Interviewer: A helical phenylalanine sits amid the site on our target, the cupin type-1 domain of rice germin-like protein 2-4.

The target sequence is: SGVRAAGNFSPETGFAGVSVTPAQFPGLHTLGMSFARADLSAAGGVNPPHYHPRATETALVLAGRVYAGFVDSGGRLFAKVLEQGEVMVFPRAMVHFQLNVGDTPATVYGAFNSENPGIVRIPATVFGSGIREAVLERAFGLTPAELR

The starting minibinder, 73 residues long, is: SNEDGVEILETKVYEGDNVTVIAKKFRTKKGSIFIMALILHKDGTMDVKVYKLEKDRPFDIEVDGDKVKIVVN

Computed backbone of the complex, before any changes:
């Protein structure tokens, strides 16, 4: 069968994602929706913090156990462990993440209210966008690492 | 490999009773190395901490109750 093997996961994050957007299917233009499937490897596969500037996402856990959450504009975290069949809404442009907290692979299906939701990944976009590092260091404040 | 302009070097996850930590070490195009840690507390609060490393070193996440440290080896 064409079932995706667990070996498609990123070795760094344990995440594999597939999107259905007008870029892949031009006939989706003007339908106002798009979809994504996220697969998270067992014991810690993570879709790291990111947001969709142009869409709200409804995420459904198709398999596994997923700790998912978002941060609102006031900096407040809303997070919960979702079991199979449960859903969470990630409001437009709010930073969110998903973490597999089960011991089997997890699958999350996302539906977007835009055919072009966009994506901004953190830390990659913040530190990889060309913003001067001195600005980022000042903005985040560096935390002293413990040496062993 | 590069992902949106940074090279991801390592991701570690700590799952405890009262805190979950997701930490990602990466290299920028200028060669600087950072660790960004997302710290998710059971009470619904979240912290983000950023560390700068002078060179690529292994790290561990150490947790004592609700207190989180990134320890560079």
């Amino acid at each position: 069968s064409g079932v995706r093997a667990a070996g498609n996961f990123s070795p760094e994050t344990g995440f594999a994602g597939v999107s259905v957007t007008p870029a892949q299917f031009p006939g989706l233009h003007t339908l106002g929706m798009s979809f994504a499937r996220a697969d998270l490897s067992a014991a810690g596969g993570v879709n790291p913090p990111h947001y969709h500037p142009r869409a709200t996402e409804t995420a459904l856990v198709l398999a596994g156990r997923v700790y998912a959450g978002f941060v609102d504009s006031g900096g407040r975290l809303f997070a919960k462990v979702l079991e199979q069949g449960e859903v969470m809404v990630f409001p437009r442009a709010m930073v969110h993440f998903q973490l597999n907290v089960g011991d089997t692979p997890a699958t999350v299906y996302g539906a977007f209210n835009s055919e072009n939701p966009g994506i901004v990944r953190i830390p990659a976009t913040v530190f990889g966008s060309g913003i001067r590092e001195a600005v980022l260091e000042r903005a985040f404040g560096l935390t002293p690492a413990e040496l062993r | 490999s590069n992902e949106d302009g940074v090279e991801i070097l390592e991701t570690k996850v700590y799952e405890g009773d009262n805190v979950t930590v997701i930490a990602k070490k990466f290299r920028t195009k200028k060669g600087s190395i950072f660790i960004m840690a997302l710290i998710l507390h059971k009470d619904g609060t979240m912290d983000v901490k950023v560390y700068k490393l002078e060179k690529d070193r292994p790290f561990d996440i150490e947790v004592d109750g609700d207190k989180v440290k990134i320890v560079v080896n």

How do they meet?

Designer: That phenylalanine is the target's F127, surrounded by the binder's V6, F26, F34, M36 and V50. Binder strands also form backbone hydrogen bonds with the target's tail at T143, E146 and R148. Every structure here, and every gain, loss or tie, is a computed estimate rather than a measurement.

Interviewer: The first candidate changes the binder from K to E at position 24. What happens?

Designer: That is expected to help greatly, and it becomes the working design. On the second strand, lysine lies against the target's P48 and P123, while glutamate keeps only P48. The binder's T28 also gains contact with the target's F127. These contacts hardly explain so large a gain, but the target's R121 is nearby and plausibly prefers a negative neighbor.

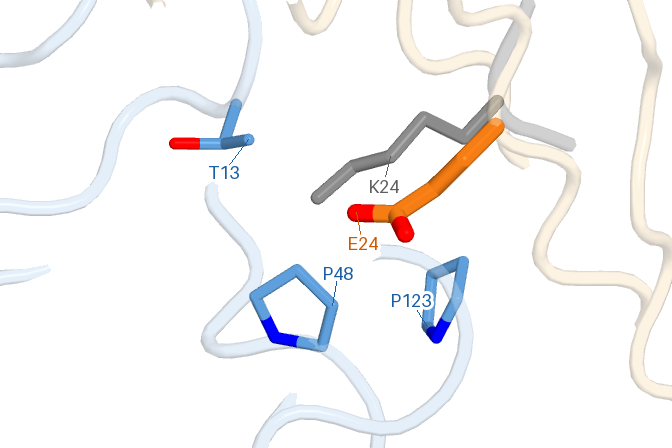
K to E at position 24, with the old side chain gray, the new one orange, and target residues T13, P48 and P123 blue. Here and below, any dashes link polar atoms that lie close in one sampled model; the description keeps to bonds found in a majority of the models.

Interviewer: What about I to Y at position 8 with V to A at position 13?

Designer: The pair is computed to be strongly favorable, and both first-strand replacements carry forward. Isoleucine touches only the target's E12, whereas tyrosine also reaches R121 and P123 and hydrogen-bonds to the backbone of A124. Alanine preserves valine's contact with the target's L99. The long ring with its polar tip looks like the contributor, though the replacements aren't separated. In this design, the binder's E24 also forms a salt bridge with the target's R121.

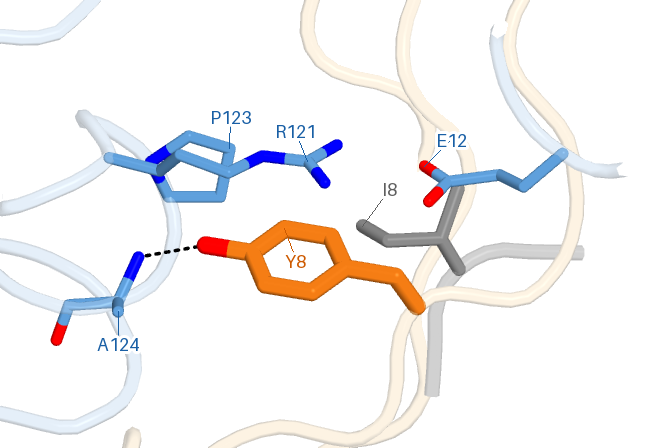
I to Y at position 8, beside target residues E12, R121, P123 and A124.

Interviewer: And E to Y at position 24 with K to Y at position 69?

Designer: Those are expected to hurt badly, so neither is kept. Position 24 trades the target's P48, P123 and the R121 salt bridge for contact with P49. On the sixth strand, position 69 still touches the target's E146 but loses its salt bridge there. The binder's Y8 also loses its hydrogen bond. Neutral rings probably cannot stand in for these charge pairs.

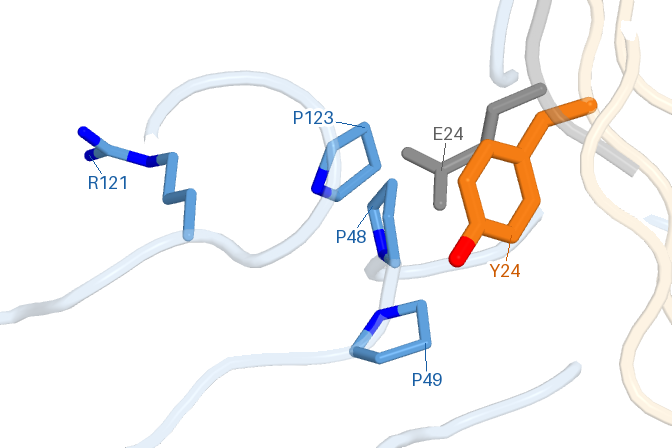
E to Y at position 24, with target residues P48, P49, R121 and P123.

Interviewer: How does E to A at position 24 fare with K to R at position 30?

Designer: It is computed to be very unfavorable, and the working design stands. Alanine has no lasting target contact, and the loop arginine only grazes the target's E133, where lysine rests against it. Again the binder's Y8 loses the target's R121 and its hydrogen bond to A124. This suggests that glutamate helps organize the patch, though both candidates removing it carry another replacement.

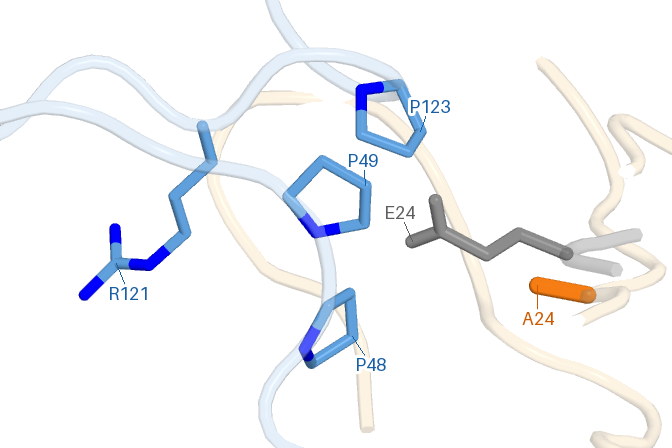
E to A at position 24, near target residues P48, P49, R121 and P123.

Interviewer: What comes of V to W at position 6 and V to L at position 72?

Designer: Together they are expected to hurt, and both are dropped. The loop tryptophan adds the target's P123 and G128 to valine's A124 and F127. Leucine keeps the sixth strand's backbone bonds and touches the target's A145 and L147. However, the binder's Y8 and T11 lose contacts with the target's E12, so the added bulk may displace the first strand.

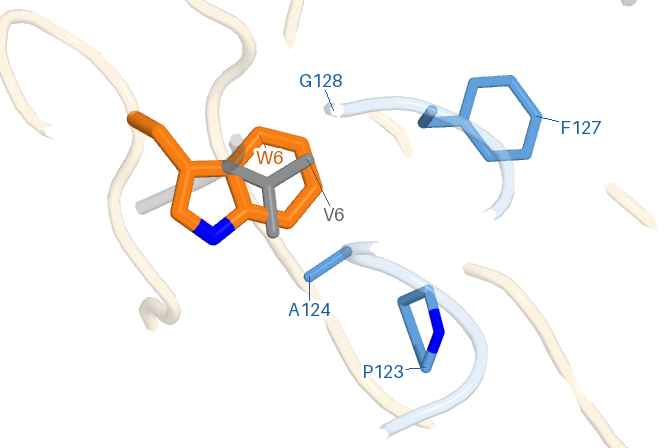
V to W at position 6, with target residues P123, A124, F127 and G128.

Interviewer: Suppose we take T to I at position 28 and L to V at position 40.

Designer: The computed effect is neutral, so neither carries forward. Isoleucine keeps the target's F127 but, lacking a hydroxyl, loses the hydrogen bond to E133. On the third strand, the shorter valine keeps the target's L77 and loses F97. The binder's L38 picks up that ring, which may compensate.

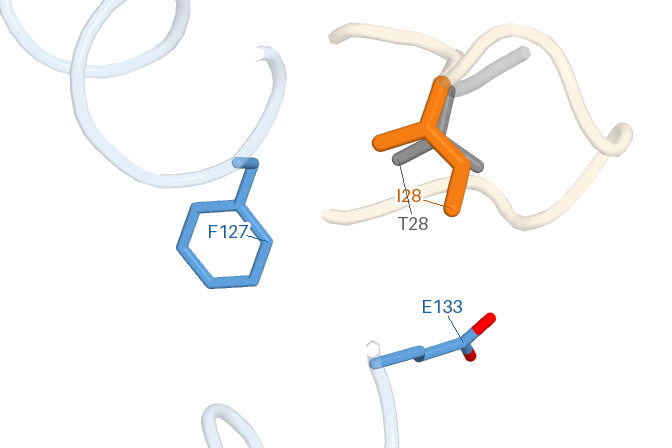
T to I at position 28, beside target residues F127 and E133.

Interviewer: What about Y to Q at position 8 with V to Y at position 50?

Designer: This candidate is computed to be strongly unfavorable and is set aside. Glutamine retains only the target's E12, giving up R121, P123 and the A124 hydrogen bond. On the fourth strand, tyrosine keeps valine's contacts with the target's F127, F140 and T143 but loses L142. Either the lost ring at 8 or crowding at 50 could be responsible.

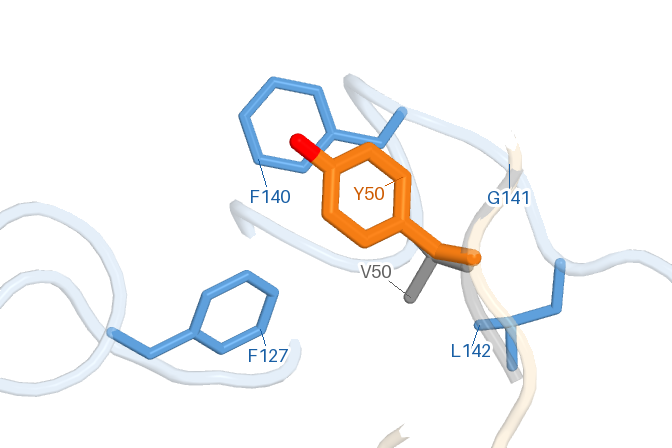
V to Y at position 50, among target residues F127, F140, G141 and L142.

Interviewer: And V to Q at position 71?

Designer: No real change is expected, and valine stays. Either side chain lies against the target's R148. This strand pairs with the target through its backbone, which may explain the tolerance.

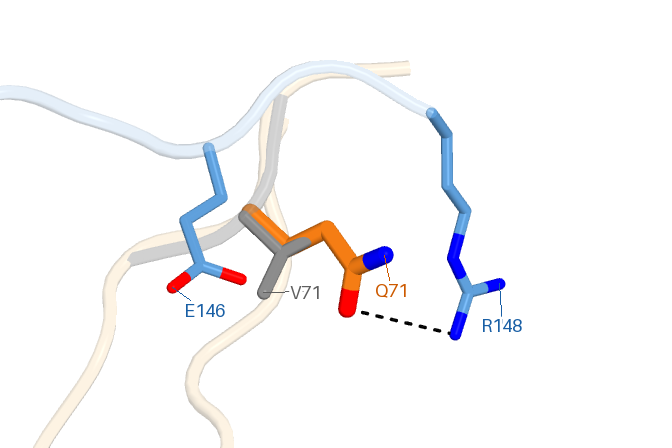
V to Q at position 71, with target residues E146 and R148.

Interviewer: What does E to K at position 15 do?

Designer: It is computed to be neutral and isn't kept. Lysine maintains this first-strand position's contact with the target's V101 and adds Y67. The sign of the charge seems unimportant beside these uncharged residues.

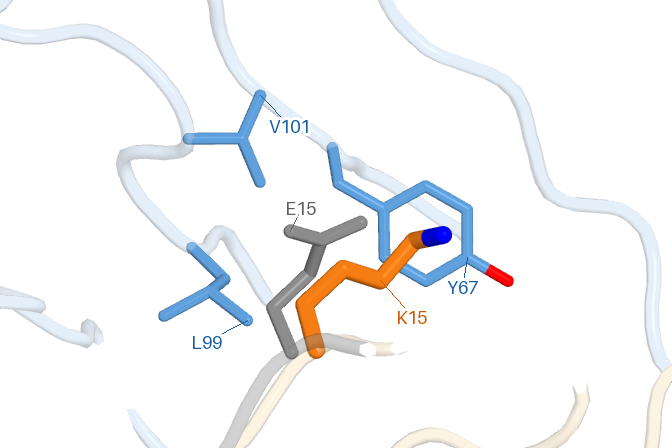
E to K at position 15, near target residues Y67, L99 and V101.

Interviewer: How about V to I at position 6?

Designer: It is expected neither to help nor to hurt, so valine remains. Isoleucine keeps the target's A124 and F127 and adds G128. A small hydrophobic group apparently covers this spot well enough.

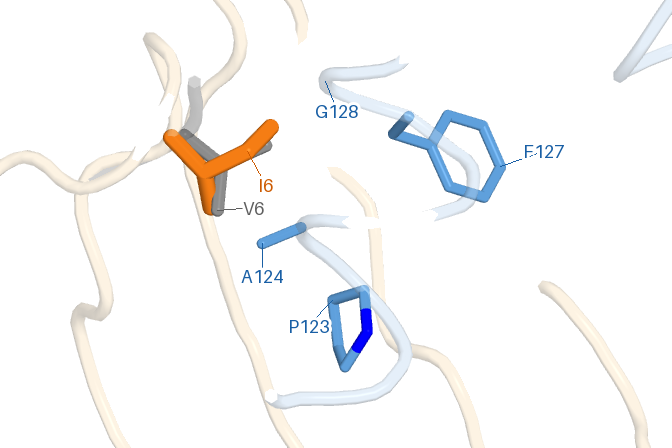
V to I at position 6, beside target residues P123, A124, F127 and G128.

Interviewer: What follows from D to N at position 4 with L to F at position 40?

Designer: The prediction is a tie, leaving the working design unchanged. Aspartate only brushes the target's A124 from its loop, and asparagine brushes A124 and G128. Phenylalanine meets the same target residues as leucine, L77 and F97, so that patch seems to have room for a ring.

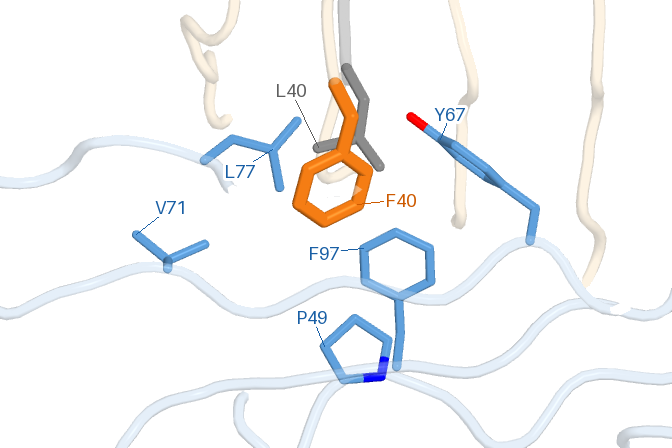
L to F at position 40, with target residues P49, Y67, V71, L77 and F97.

Interviewer: And E to Y at position 15 with L to F at position 40?

Designer: That combination is expected to help, and both enter the working design. Tyrosine touches the target's Y67 as well as V101, while phenylalanine again meets L77 and F97. The binder's M36 gains the target's I122, and its G44 gains a backbone hydrogen bond to the target's L77, but both also appear in the preceding tie. That points toward the tyrosine ring covering an uncharged surface, although it may need phenylalanine alongside.

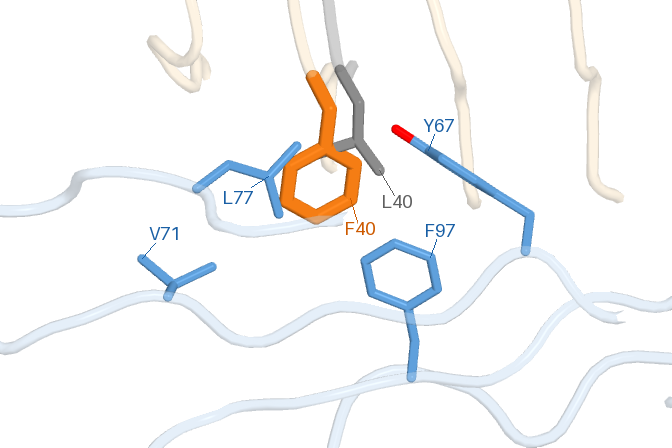
L to F at position 40, among target residues Y67, V71, L77 and F97.

Interviewer: What happens with E to K at position 62?

Designer: The estimate hardly moves, and glutamate is retained. A salt bridge from the fifth strand to the target's R148 gives way to neighboring positive charges. The contacts don't explain why that costs so little.

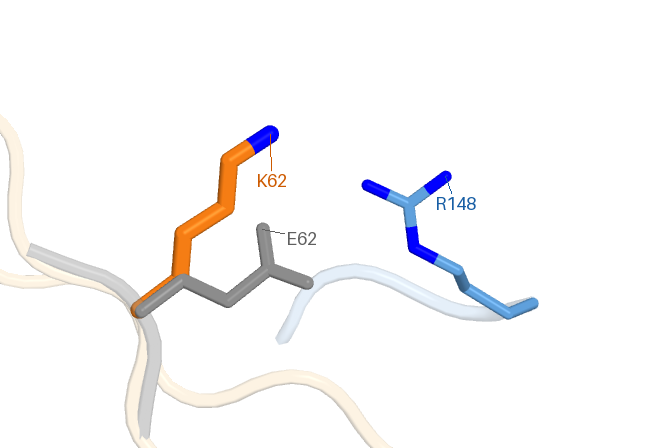
E to K at position 62, beside target residue R148.

Interviewer: And N to Q at position 73?

Designer: That is computed to make no appreciable difference, so asparagine stays. At the binder's terminus, either amide only skims the target's R148, presumably leaving little to gain or lose.

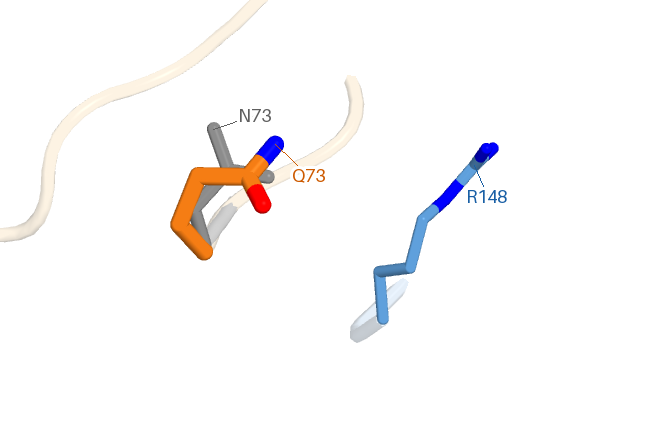
N to Q at position 73, with target residue R148.

Interviewer: What about M to R at position 36 with Y to L at position 51?

Designer: They are expected to hurt severely and are discarded. The candidate cannot be placed reliably on the target, so its new contacts are unknown. In the working design, the third-strand methionine nestles among the target's I122, P123, V126, F127 and F140, while the fourth-strand tyrosine lies along T143, P144 and A145. Burying a charge in that hydrophobic cluster is a likely problem, but losing the ring may contribute.

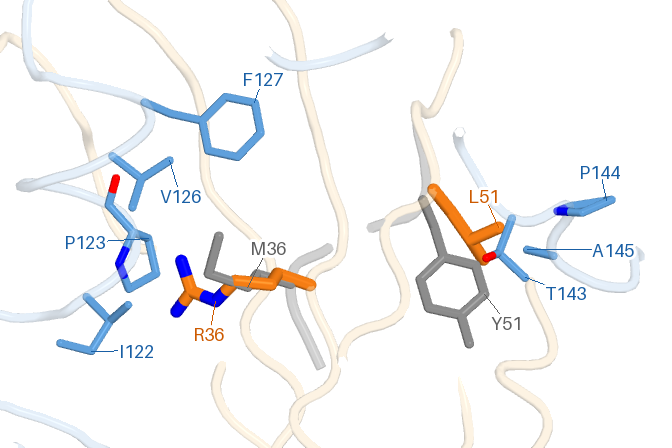
M to R at position 36 and Y to L at position 51, laid onto the earlier design's pose, with target residues I122, P123, V126, F127, T143, P144 and A145.

Interviewer: How does L to F at position 38 fare?

Designer: It comes out level in the predictions and isn't adopted. Phenylalanine keeps leucine's contact with the target's P49 and reaches I122, which the binder's M36 then loses. One third-strand residue may simply take over from another.

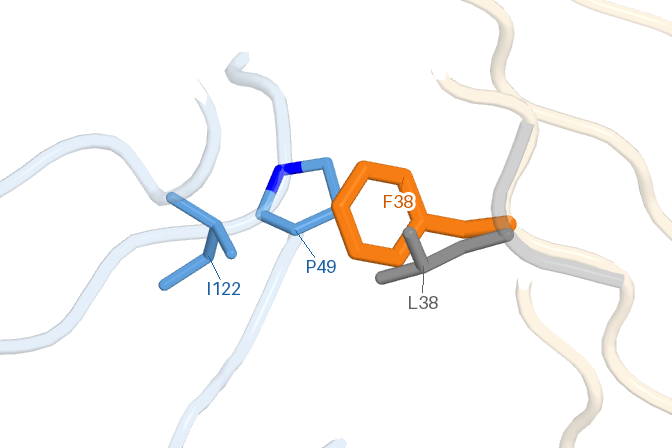
L to F at position 38, near target residues P49 and I122.

Interviewer: And D to N at position 4 with R to T at position 57?

Designer: A neutral effect is expected, and neither is kept. Position 4 shifts from the target's A124 to G128, and position 57 loses a glancing contact with the target's L147. Both loop positions seem peripheral.

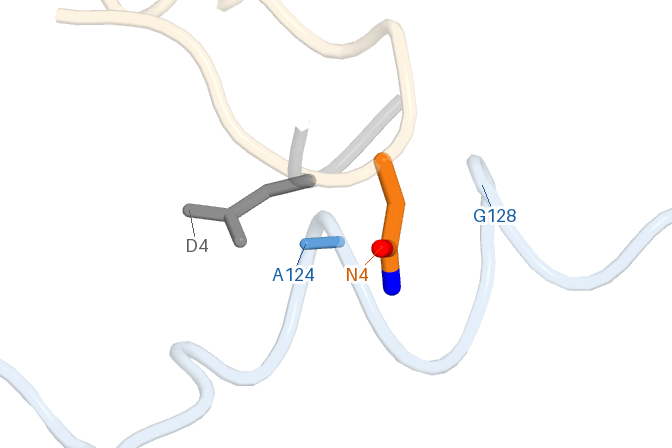
D to N at position 4, with target residues A124 and G128.

Interviewer: Which design is best overall?

Designer: The working design, which is computed to be far more favorable than the start. It carries I to Y at position 8, V to A at position 13, E to Y at position 15, K to E at position 24 and L to F at position 40.

Its sequence is: SNEDGVEYLETKAYYGDNVTVIAEKFRTKKGSIFIMALIFHKDGTMDVKVYKLEKDRPFDIEVDGDKVKIVVN

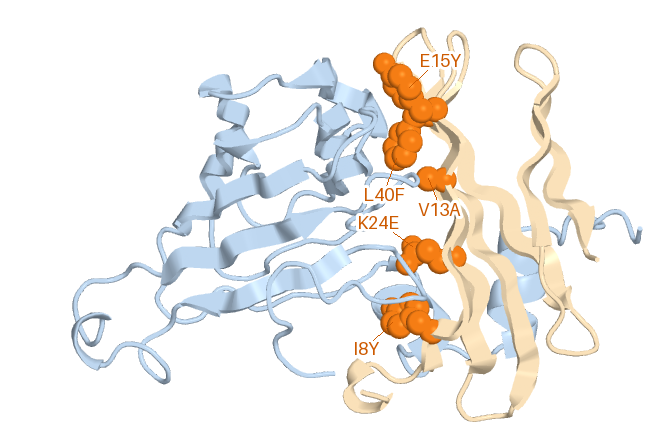
The whole final complex, with the target pale blue, the binder pale orange, and side chains that differ from the start as orange spheres.

Interviewer: So what does this target want from a binder?

Designer: The predictions favor glutamate at binder position 24 and tyrosine at 8, together engaging the target's R121 and P123. They favor keeping the binder's hydrophobic V6, F26, F34, M36 and V50 around the target's F127, and preserving backbone pairing with the target's tail through positions 50, 70 and 72. Aromatic rings at 15 and 40 are favored as a pair, facing the target's Y67 and V101, and L77 and F97, respectively.

Binder positions 4, 38, 57, 62, 71 and 73 tolerate the replacements tried. The warnings all come from paired replacements, but they argue against removing the acid at 24 or the ring at 8, putting a charge at 36, or placing large aromatics at 6 or 50.